Target, a bacterial DUF5615 domain-containing protein: MSAARLYVDEDVHSAVAAQLRRRGYDVTSAGESGNLGASDGAQLEFAAFQGRAILTFNVGDFCRLHTEYIRTGREHCGVIVSDQVPIGEVVKRCVRLLSTLTADELRGDTQFLGSWR

Starting antibody Fv: VH: DVQLQESGPSLVKPSQTLSLTCSVTGDSVGRNIWSWIRKFPGNRLEYMGYVPFFGSPNYNPSLKSRISITRDTSKNQYYLDLNSVTTEDTATYYCANGGPYYWGQGTLVTVSA VL: DIVLTQSPATLSVTPGNSVSLSCRASQSVNSNLHWYQQKSHESPRLLIKAASTRVSGIPSRFSGSGSGTDFTLSINSVETEDFGMYFCQQNKTSTLTFGGGTKLEIK

Predicted structure:
Amino acid sequence: MSAARLYVDEDVHSAVAAQLRRRGYDVTSAGESGNLGASDGAQLEFAAFQGRAILTFNVGDFCRLHTEYIRTGREHCGVIVSDQVPIGEVVKRCVRLLSTLTADELRGDTQFLGSWR
Amino acid sequence: DVQLQESGPSLVKPSQTLSLTCSVTGDSVGRNIWSWIRKFPGNRLEYMGYVPFFGSPNYNPSLKSRISITRDTSKNQYYLDLNSVTTEDTATYYCANGGPYYWGQGTLVTVSA
Amino acid sequence: DIVLTQSPATLSVTPGNSVSLSCRASQSVNSNLHWYQQKSHESPRLLIKAASTRVSGIPSRFSGSGSGTDFTLSINSVETEDFGMYFCQQNKTSTLTFGGGTKLEIK
Repeated sequence: MSAARLYVDEDVHSAVAAQLRRRGYDVTSAGESGNLGASDGAQLEFAAFQGRAILTFNVGDFCRLHTEYIRTGREHCGVIVSDQVPIGEVVKRCVRLLSTLTADELRGDTQFLGSWR
Repeated sequence: DVQLQESGPSLVKPSQTLSLTCSVTGDSVGRNIWSWIRKFPGNRLEYMGYVPFFGSPNYNPSLKSRISITRDTSKNQYYLDLNSVTTEDTATYYCANGGPYYWGQGTLVTVSA
Repeated sequence: DIVLTQSPATLSVTPGNSVSLSCRASQSVNSNLHWYQQKSHESPRLLIKAASTRVSGIPSRFSGSGSGTDFTLSINSVETEDFGMYFCQQNKTSTLTFGGGTKLEIK
């Protein structure tokens, strides 16, 4: 069972990606991929193209995109949404999530980071 | 199982438009990322571009002014149009899906006067 | 564009021996590096995704390693069906590129 790989949306502080990588997680970001300014749909599709779950603070838009994926029979590699909380808390919750769920368990699913306190 | 098959002309004259069709079975062209890739004489591969579900097609910058990738979900097909071809566009053309994960068999297109 | 340089261009091996194929990227691609095999008269097939994850159905003698700029595909105990072309490919950015390939041939 493979650990999930993560794509950090442009709305999330760049330090989150750096701190998760320091802890051994496989993480890229919208900035690193040249995708700053791309629509939320394009971000999700590119993350899926890289085989990565997306981490975002844009809860409403990504929940809507998830519903669209289900309605049209499409699959992403996971959507992780969060309210804006301090960087340290985002990192802690991501570690709990990523150490608990595999890539297969995240595939096609939505997770609220607040459930990982 | 996903299967992809390329079809179209095997010979195109310089300055014309190369038009290819990819027919897909086992998946919907409305559900995934669909790509065109070509292999030149000498075994060099070039990723030409893809059409996503959301947003505009993404094209290799070297082809951006000449390439169009489109799809027709009712026929479950997607297409390559490459304008203003030269002999340097002679290659085997592949359609593919995913990252790319599944590939078609390839079709040789020769550009010659 | 991210340039992928594969070496050697040709690798001659006696079946049963092990080999390593190199792919070097002009800039970091993190783990966004994939390996394909293309045998004569066949379409390419994906062997390894995300630097080190073997695709389902690929024999365990194939393995991938590396991150950033330096990547290796290893084939432990080469079999006769393994001869052909091997390509690396990156999708770090939306401008996907392939390496120039390594031809694996019988010694």

The site spanned a helical surface around target Glu45 and Phe49 and a polar patch around Arg5, Thr28 and Arg52. VH presented mostly hydrophobic side chains to the helices, while VL supplied most of the hydrogen bonds. Below, antibody residues carry a VH or VL label and are numbered sequentially along each chain; unlabelled residues belong to the target.

All structures and binding changes were computed, and none was measured. Each variant was built from and compared with the parent sequence, the best design up to that point.

## Variant 1: VH 54 and VL 93

Introducing lysine in place of VH Phe54 and alanine in place of VL Thr93 gave a large decline in predicted binding. The VH Phe54 ring had lain against Gly41, Leu65, Glu68 and Tyr69, and VL Thr93 against Ser33. The variant could not be placed reliably on the target. Lysine probably suited the ring's largely nonpolar niche poorly, although neither mutation was tested alone.

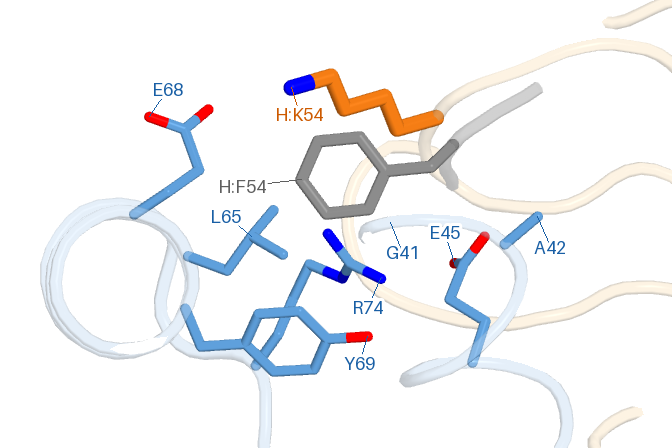
Lysine (orange) in place of VH Phe54 (gray), laid onto the parent's pose, with target Gly41, Glu45, Leu65 and Tyr69 in blue. Throughout, dashed lines are the polar contacts of just the one model drawn; the discussion ignores those that don't recur across predictions.

## Variant 2: VH 50

With phenylalanine in place of VH Tyr50, predicted affinity was maintained. The tyrosine had rested on Phe49, whereas phenylalanine made no consistent target contact. The hydroxyl therefore seemed dispensable, and the parent sequence was kept.

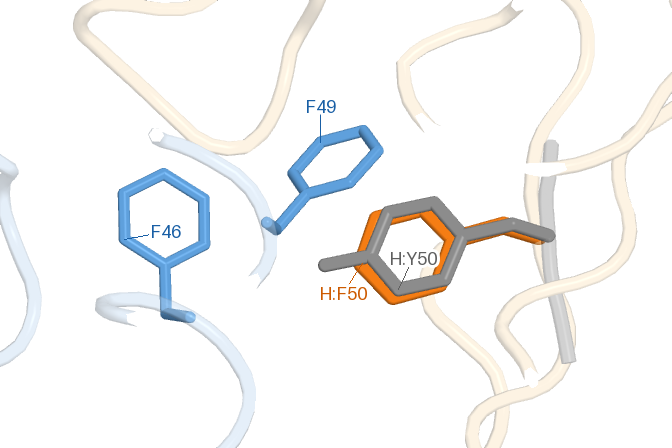
Phenylalanine in place of VH Tyr50, with target Phe46 and Phe49.

## Variant 3: VL 53

Serine in place of VL Thr53 was expected to leave binding about as it was. Threonine had only grazed Ser2, and serine made no lasting contact. Losing a methyl group at the rim apparently mattered little, and the mutation was not retained.

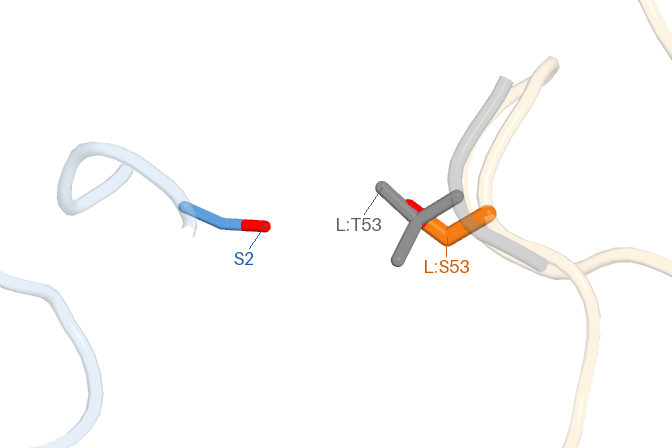
Serine in place of VL Thr53, with target Ser2.

## Variant 4: VH 53 and 54

Introducing leucine in place of both VH Phe53 and VH Phe54 brought a steep fall in predicted binding. VH Phe53 had packed against Glu45 and Arg74, and both residues had hydrogen-bonded to Glu45 through their backbones. No dependable pose remained. Leucine is hydrophobic but lacks a broad, flat face, which suggested that size or shape mattered at one or both positions.

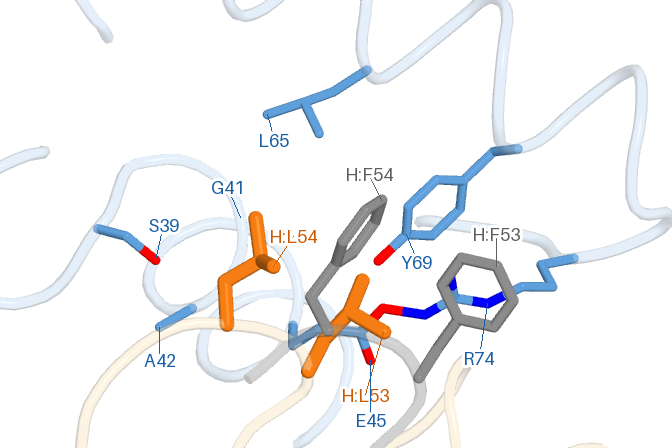
Leucines in place of VH Phe53 and VH Phe54, with target Glu45, Leu65, Tyr69 and Arg74.

## Variant 5: VH 50 and 54

With asparagine in place of VH Tyr50 and leucine in place of VH Phe54, predicted affinity worsened greatly. The rings that had met Phe49 and the Leu65 niche were both gone, and the binding geometry became uncertain. Every variant lacking VH Phe54 had fared badly, though always with a second mutation.

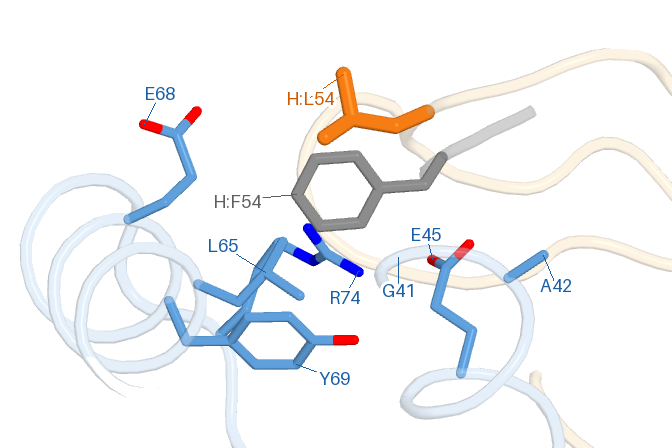
Leucine in place of VH Phe54, laid onto the parent's pose, with target Gly41, Glu45, Leu65 and Tyr69.

## Variant 6: VH 98 and VL 96

Histidine in place of VH Gly98, with methionine in place of VL Leu96, was expected to weaken binding severely. The glycine had brushed Phe49 and the leucine had packed against it, but the variant had no trustworthy pose. Added bulk or a reshaped side chain may have spoiled the fit around that ring.

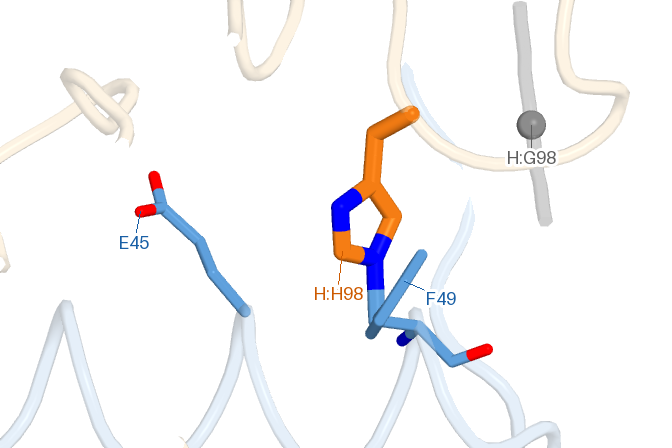
Histidine in place of VH Gly98, with target Glu45 and Phe49.

## Variant 7: VH 33 and VL 96

Introducing threonine in place of VH Ile33 and valine in place of VL Leu96 produced a large predicted loss of binding. Both original side chains had pressed on Phe49, and the new complex could not be modelled with confidence. The smaller replacements plausibly left that ring poorly covered.

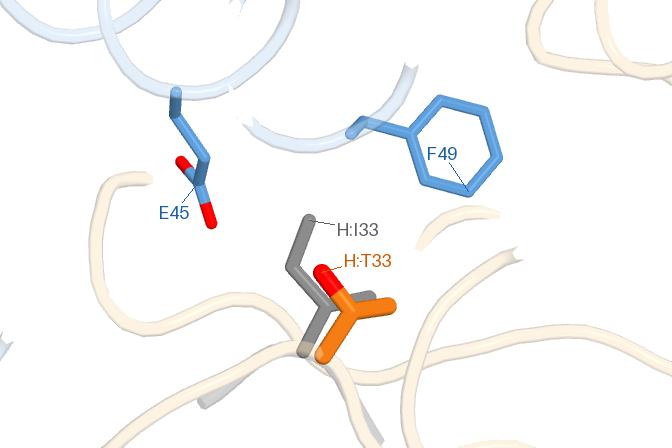
Threonine in place of VH Ile33, with target Glu45 and Phe49.

## Variant 8: VH 31

With lysine in place of VH Arg31, predicted affinity held steady. Both side chains lay against Arg74, so the exchange preserved the contact and the pairing of positive charges. The parent sequence remained unchanged.

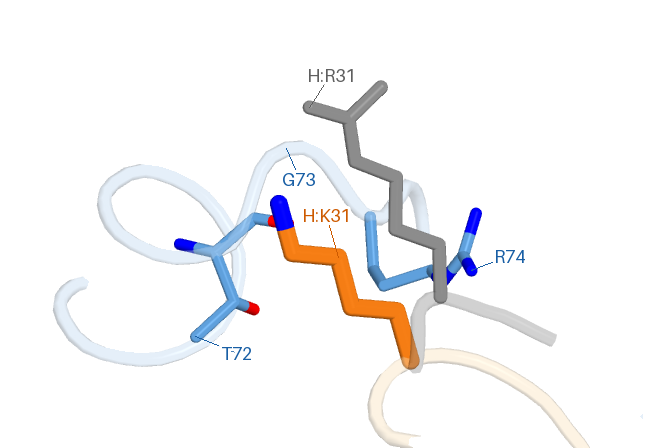
Lysine in place of VH Arg31, with target Thr72, Gly73 and Arg74.

## Variant 9: VL 92

Histidine in place of VL Lys92 was expected to improve binding. It kept the backbone hydrogen bonds to Ser33 and Gln50 but gave up lysine's packing against Glu32. Nearby, VL Asn30 gained a hydrogen bond to the Val27 backbone, while VH Phe54 lost contact with Glu68. The benefit may thus have been indirect, through a better seating of VL. This variant became the parent sequence.

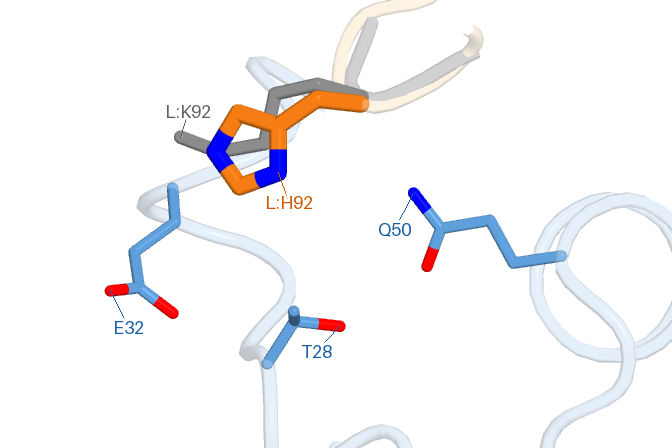
Histidine in place of VL Lys92, with target Thr28, Glu32 and Gln50.

## Variant 10: VH 53 and VL 91

Introducing arginine in place of VH Phe53 and tyrosine in place of VL Asn91 caused a large decline in predicted binding. Arginine formed a salt bridge with Glu45, but lost the ring's contact with Tyr69 and put a positive charge beside Arg74. Tyrosine packed against Phe49 and Gln50 but forfeited asparagine's hydrogen bond to the Phe49 backbone. The new contacts apparently did not repay the losses.

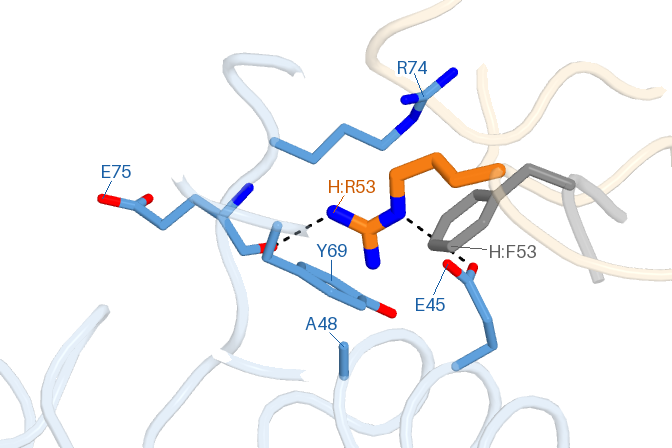
Arginine in place of VH Phe53, with target Glu45, Tyr69 and Arg74.

## Variant 11: VH 31 and VL 92

With tryptophan in place of VH Arg31 and aspartate in place of VL His92, predicted affinity worsened sharply. Tryptophan reached Glu68 and Thr72 as well as Arg74, and aspartate kept the backbone bonds to Ser33 and Gln50. However, VH Phe54 lost Tyr69, and VL Asn30 lost its bond to Val27. Either the bulky ring or an acid near Glu32 could have disturbed the fit.

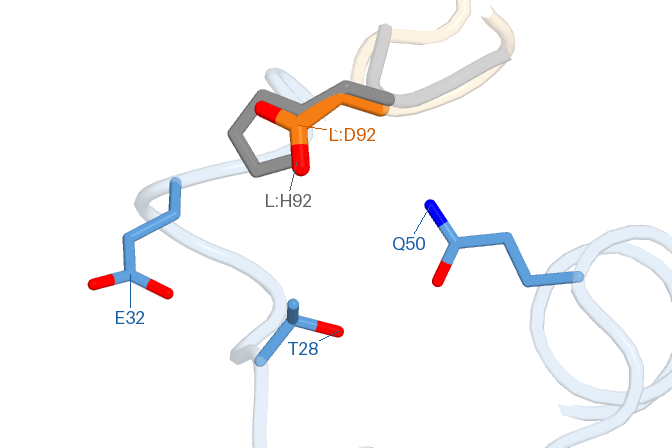
Aspartate in place of VL His92, with target Thr28, Glu32 and Gln50.

## Variant 12: VH 33

Leucine in place of VH Ile33 was expected to leave binding essentially unchanged. Both isomers packed against Glu45 and Phe49, suggesting that either branching pattern fitted. The mutation was not adopted at this step.

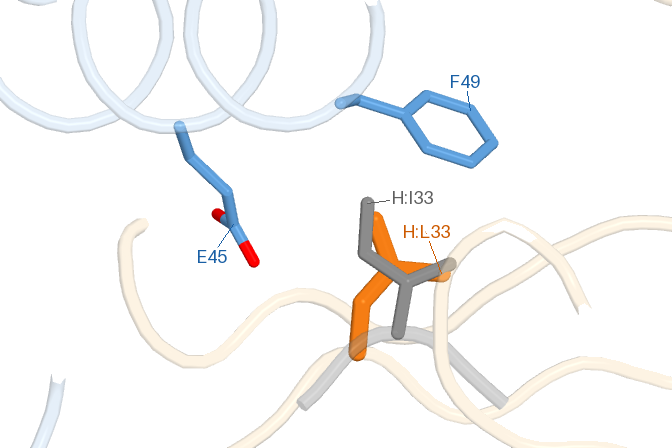
Leucine in place of VH Ile33, with target Glu45 and Phe49.

## Variant 13: VH 33 and VL 31

Introducing leucine in place of VH Ile33 and glycine in place of VL Ser31 gave an improvement in predicted binding. Leucine still met Phe49, though no longer Glu45. Because it had been neutral alone, glycine was the likelier cause. Serine's hydrogen bonds to Arg5, Asp26 and Arg52 gave way to a backbone bond to Arg5, while VL Asn30 and VL Asn32 gained bonds to Thr28. Removing the side chain may have let the loop settle more favorably. Both mutations entered the parent sequence.

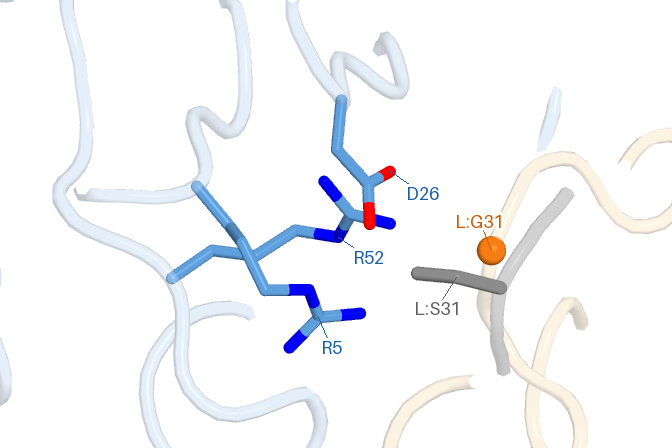
Glycine in place of VL Ser31, with target Arg5, Asp26 and Arg52.

## Variant 14: VL 30

With lysine in place of VL Asn30, predicted affinity dropped steeply. Asparagine had hydrogen-bonded to Thr28, Glu32 and the Val27 backbone. Lysine merely packed against Thr28 and Arg21, bringing like charges together. VL Gly31 also lost its bond to Arg5, and VL Asn32 its bond to Thr28. Repulsion and a broken polar network probably both contributed.

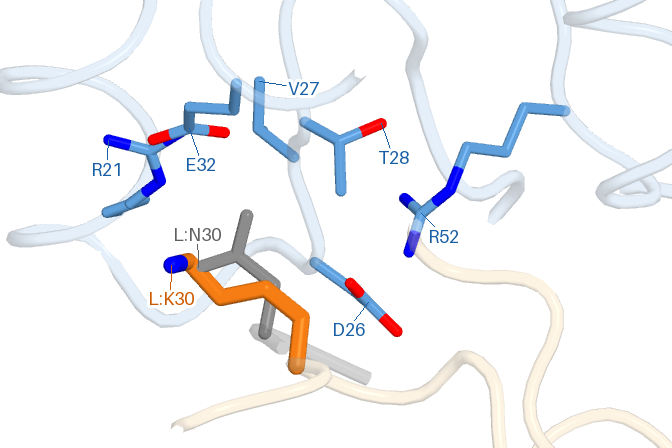
Lysine in place of VL Asn30, with target Arg21, Val27, Thr28 and Glu32.

## Variant 15: VH 31 and 98

Tyrosine in place of VH Arg31, with arginine in place of VH Gly98, was expected to weaken binding. Tyrosine turned glancing contacts with Thr72 and Arg74 into firmer packing, and the new arginine, like glycine, only skimmed Phe49. Across the interface, VL Asn30 lost its bond to Glu32 and VL Gly31 its bond to Arg5. Added bulk may have shifted the Fv, but neither mutation could be singled out.

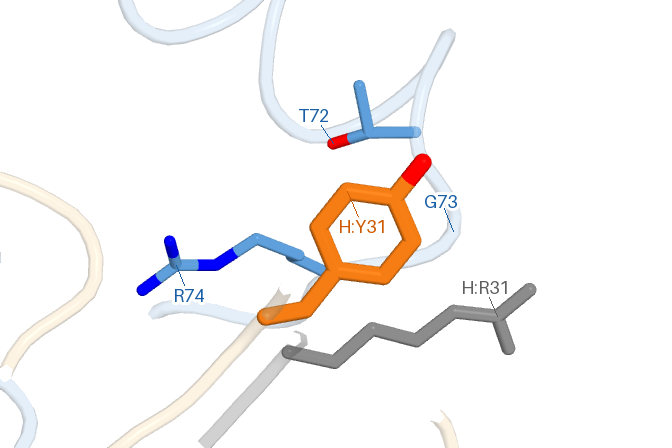
Tyrosine in place of VH Arg31, with target Thr72, Gly73 and Arg74.

## Variant 16: VL 93

Introducing aspartate in place of VL Thr93 led to a large decline in predicted binding. Both residues touched Ser33, but VH Phe54 lost its packing on Glu45, and VL Asn32 its packing on Gln50. A negative charge near Glu32 may have been unfavorable, although the contacts did not fully explain so large an effect.

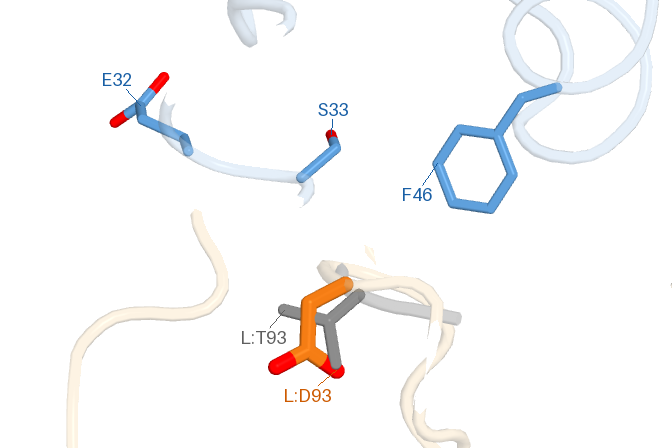
Aspartate in place of VL Thr93, with target Glu32, Ser33 and Phe46.

## Variant 17: VH 31 and 100

With leucine in place of VH Arg31 and threonine in place of VH Pro100, predicted affinity improved. Leucine packed against Arg74, which arginine had only grazed in the parent, and VH Tyr50 regained contact with Phe49. Neither residue at VH 100 touched the target consistently. Leucine may have relieved repulsion without aromatic bulk, or threonine may have acted through loop shape. Both mutations were kept.

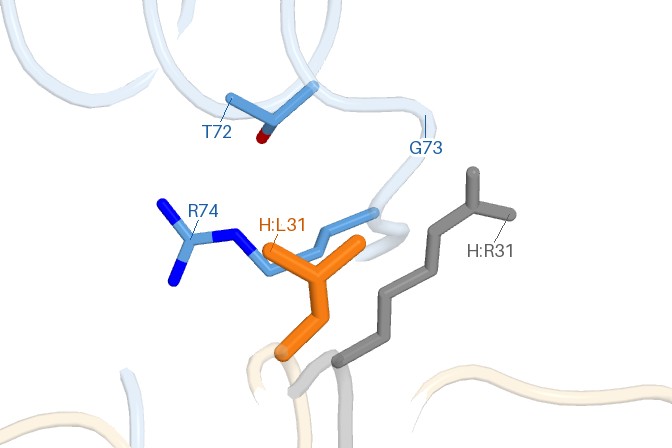
Leucine in place of VH Arg31, with target Thr72, Gly73 and Arg74.

## The resulting design

The best design overall: VH: DVQLQESGPSLVKPSQTLSLTCSVTGDSVGLNLWSWIRKFPGNRLEYMGYVPFFGSPNYNPSLKSRISITRDTSKNQYYLDLNSVTTEDTATYYCANGGTYYWGQGTLVTVSA VL: DIVLTQSPATLSVTPGNSVSLSCRASQSVNGNLHWYQQKSHESPRLLIKAASTRVSGIPSRFSGSGSGTDFTLSINSVETEDFGMYFCQQNHTSTLTFGGGTKLEIK

It carried VH Leu31, VH Leu33, VH Thr100, VL Gly31 and VL His92. Its interface was modelled with confidence, and its predicted binding was far better than that of the starting Fv.

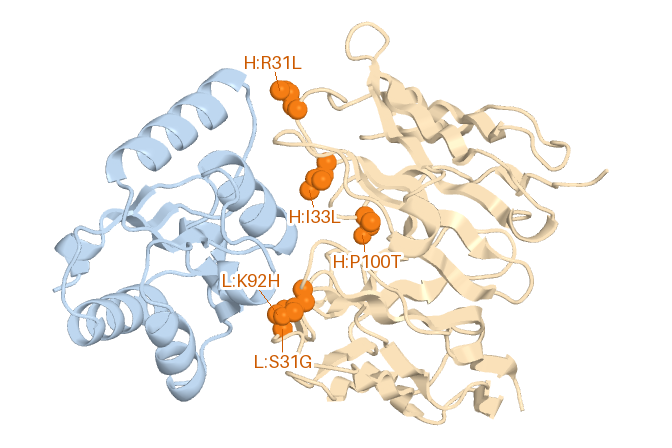
The final complex, with the target pale blue, the Fv pale orange and side chains that differ from the start as orange spheres.

On the helical surface, the predictions favored aromatic rings at VH 53 and VH 54, against Arg74 and the Leu65 and Tyr69 niche, with backbone bonds to Glu45. Around Phe49 they favored leucine or isoleucine at VH 33, leucine at VL 96, an aromatic ring at VH 50 and glycine at VH 98. Leucine at VH 31 suited the edge beside Arg74. Much of this evidence came from paired mutations.

On the polar patch, they favored neutral hydrogen-bonding groups: asparagines at VL 30 and VL 32, flanking glycine at VL 31. Along the adjoining contact with Ser33, Phe49 and Gln50, the preferred residues were VL Asn91, VL His92 and VL Thr93. The changes to avoid were a positive charge near Arg21, acids near Glu32, loss of the paired phenylalanines, and shrinking or crowding the side chains around Phe49.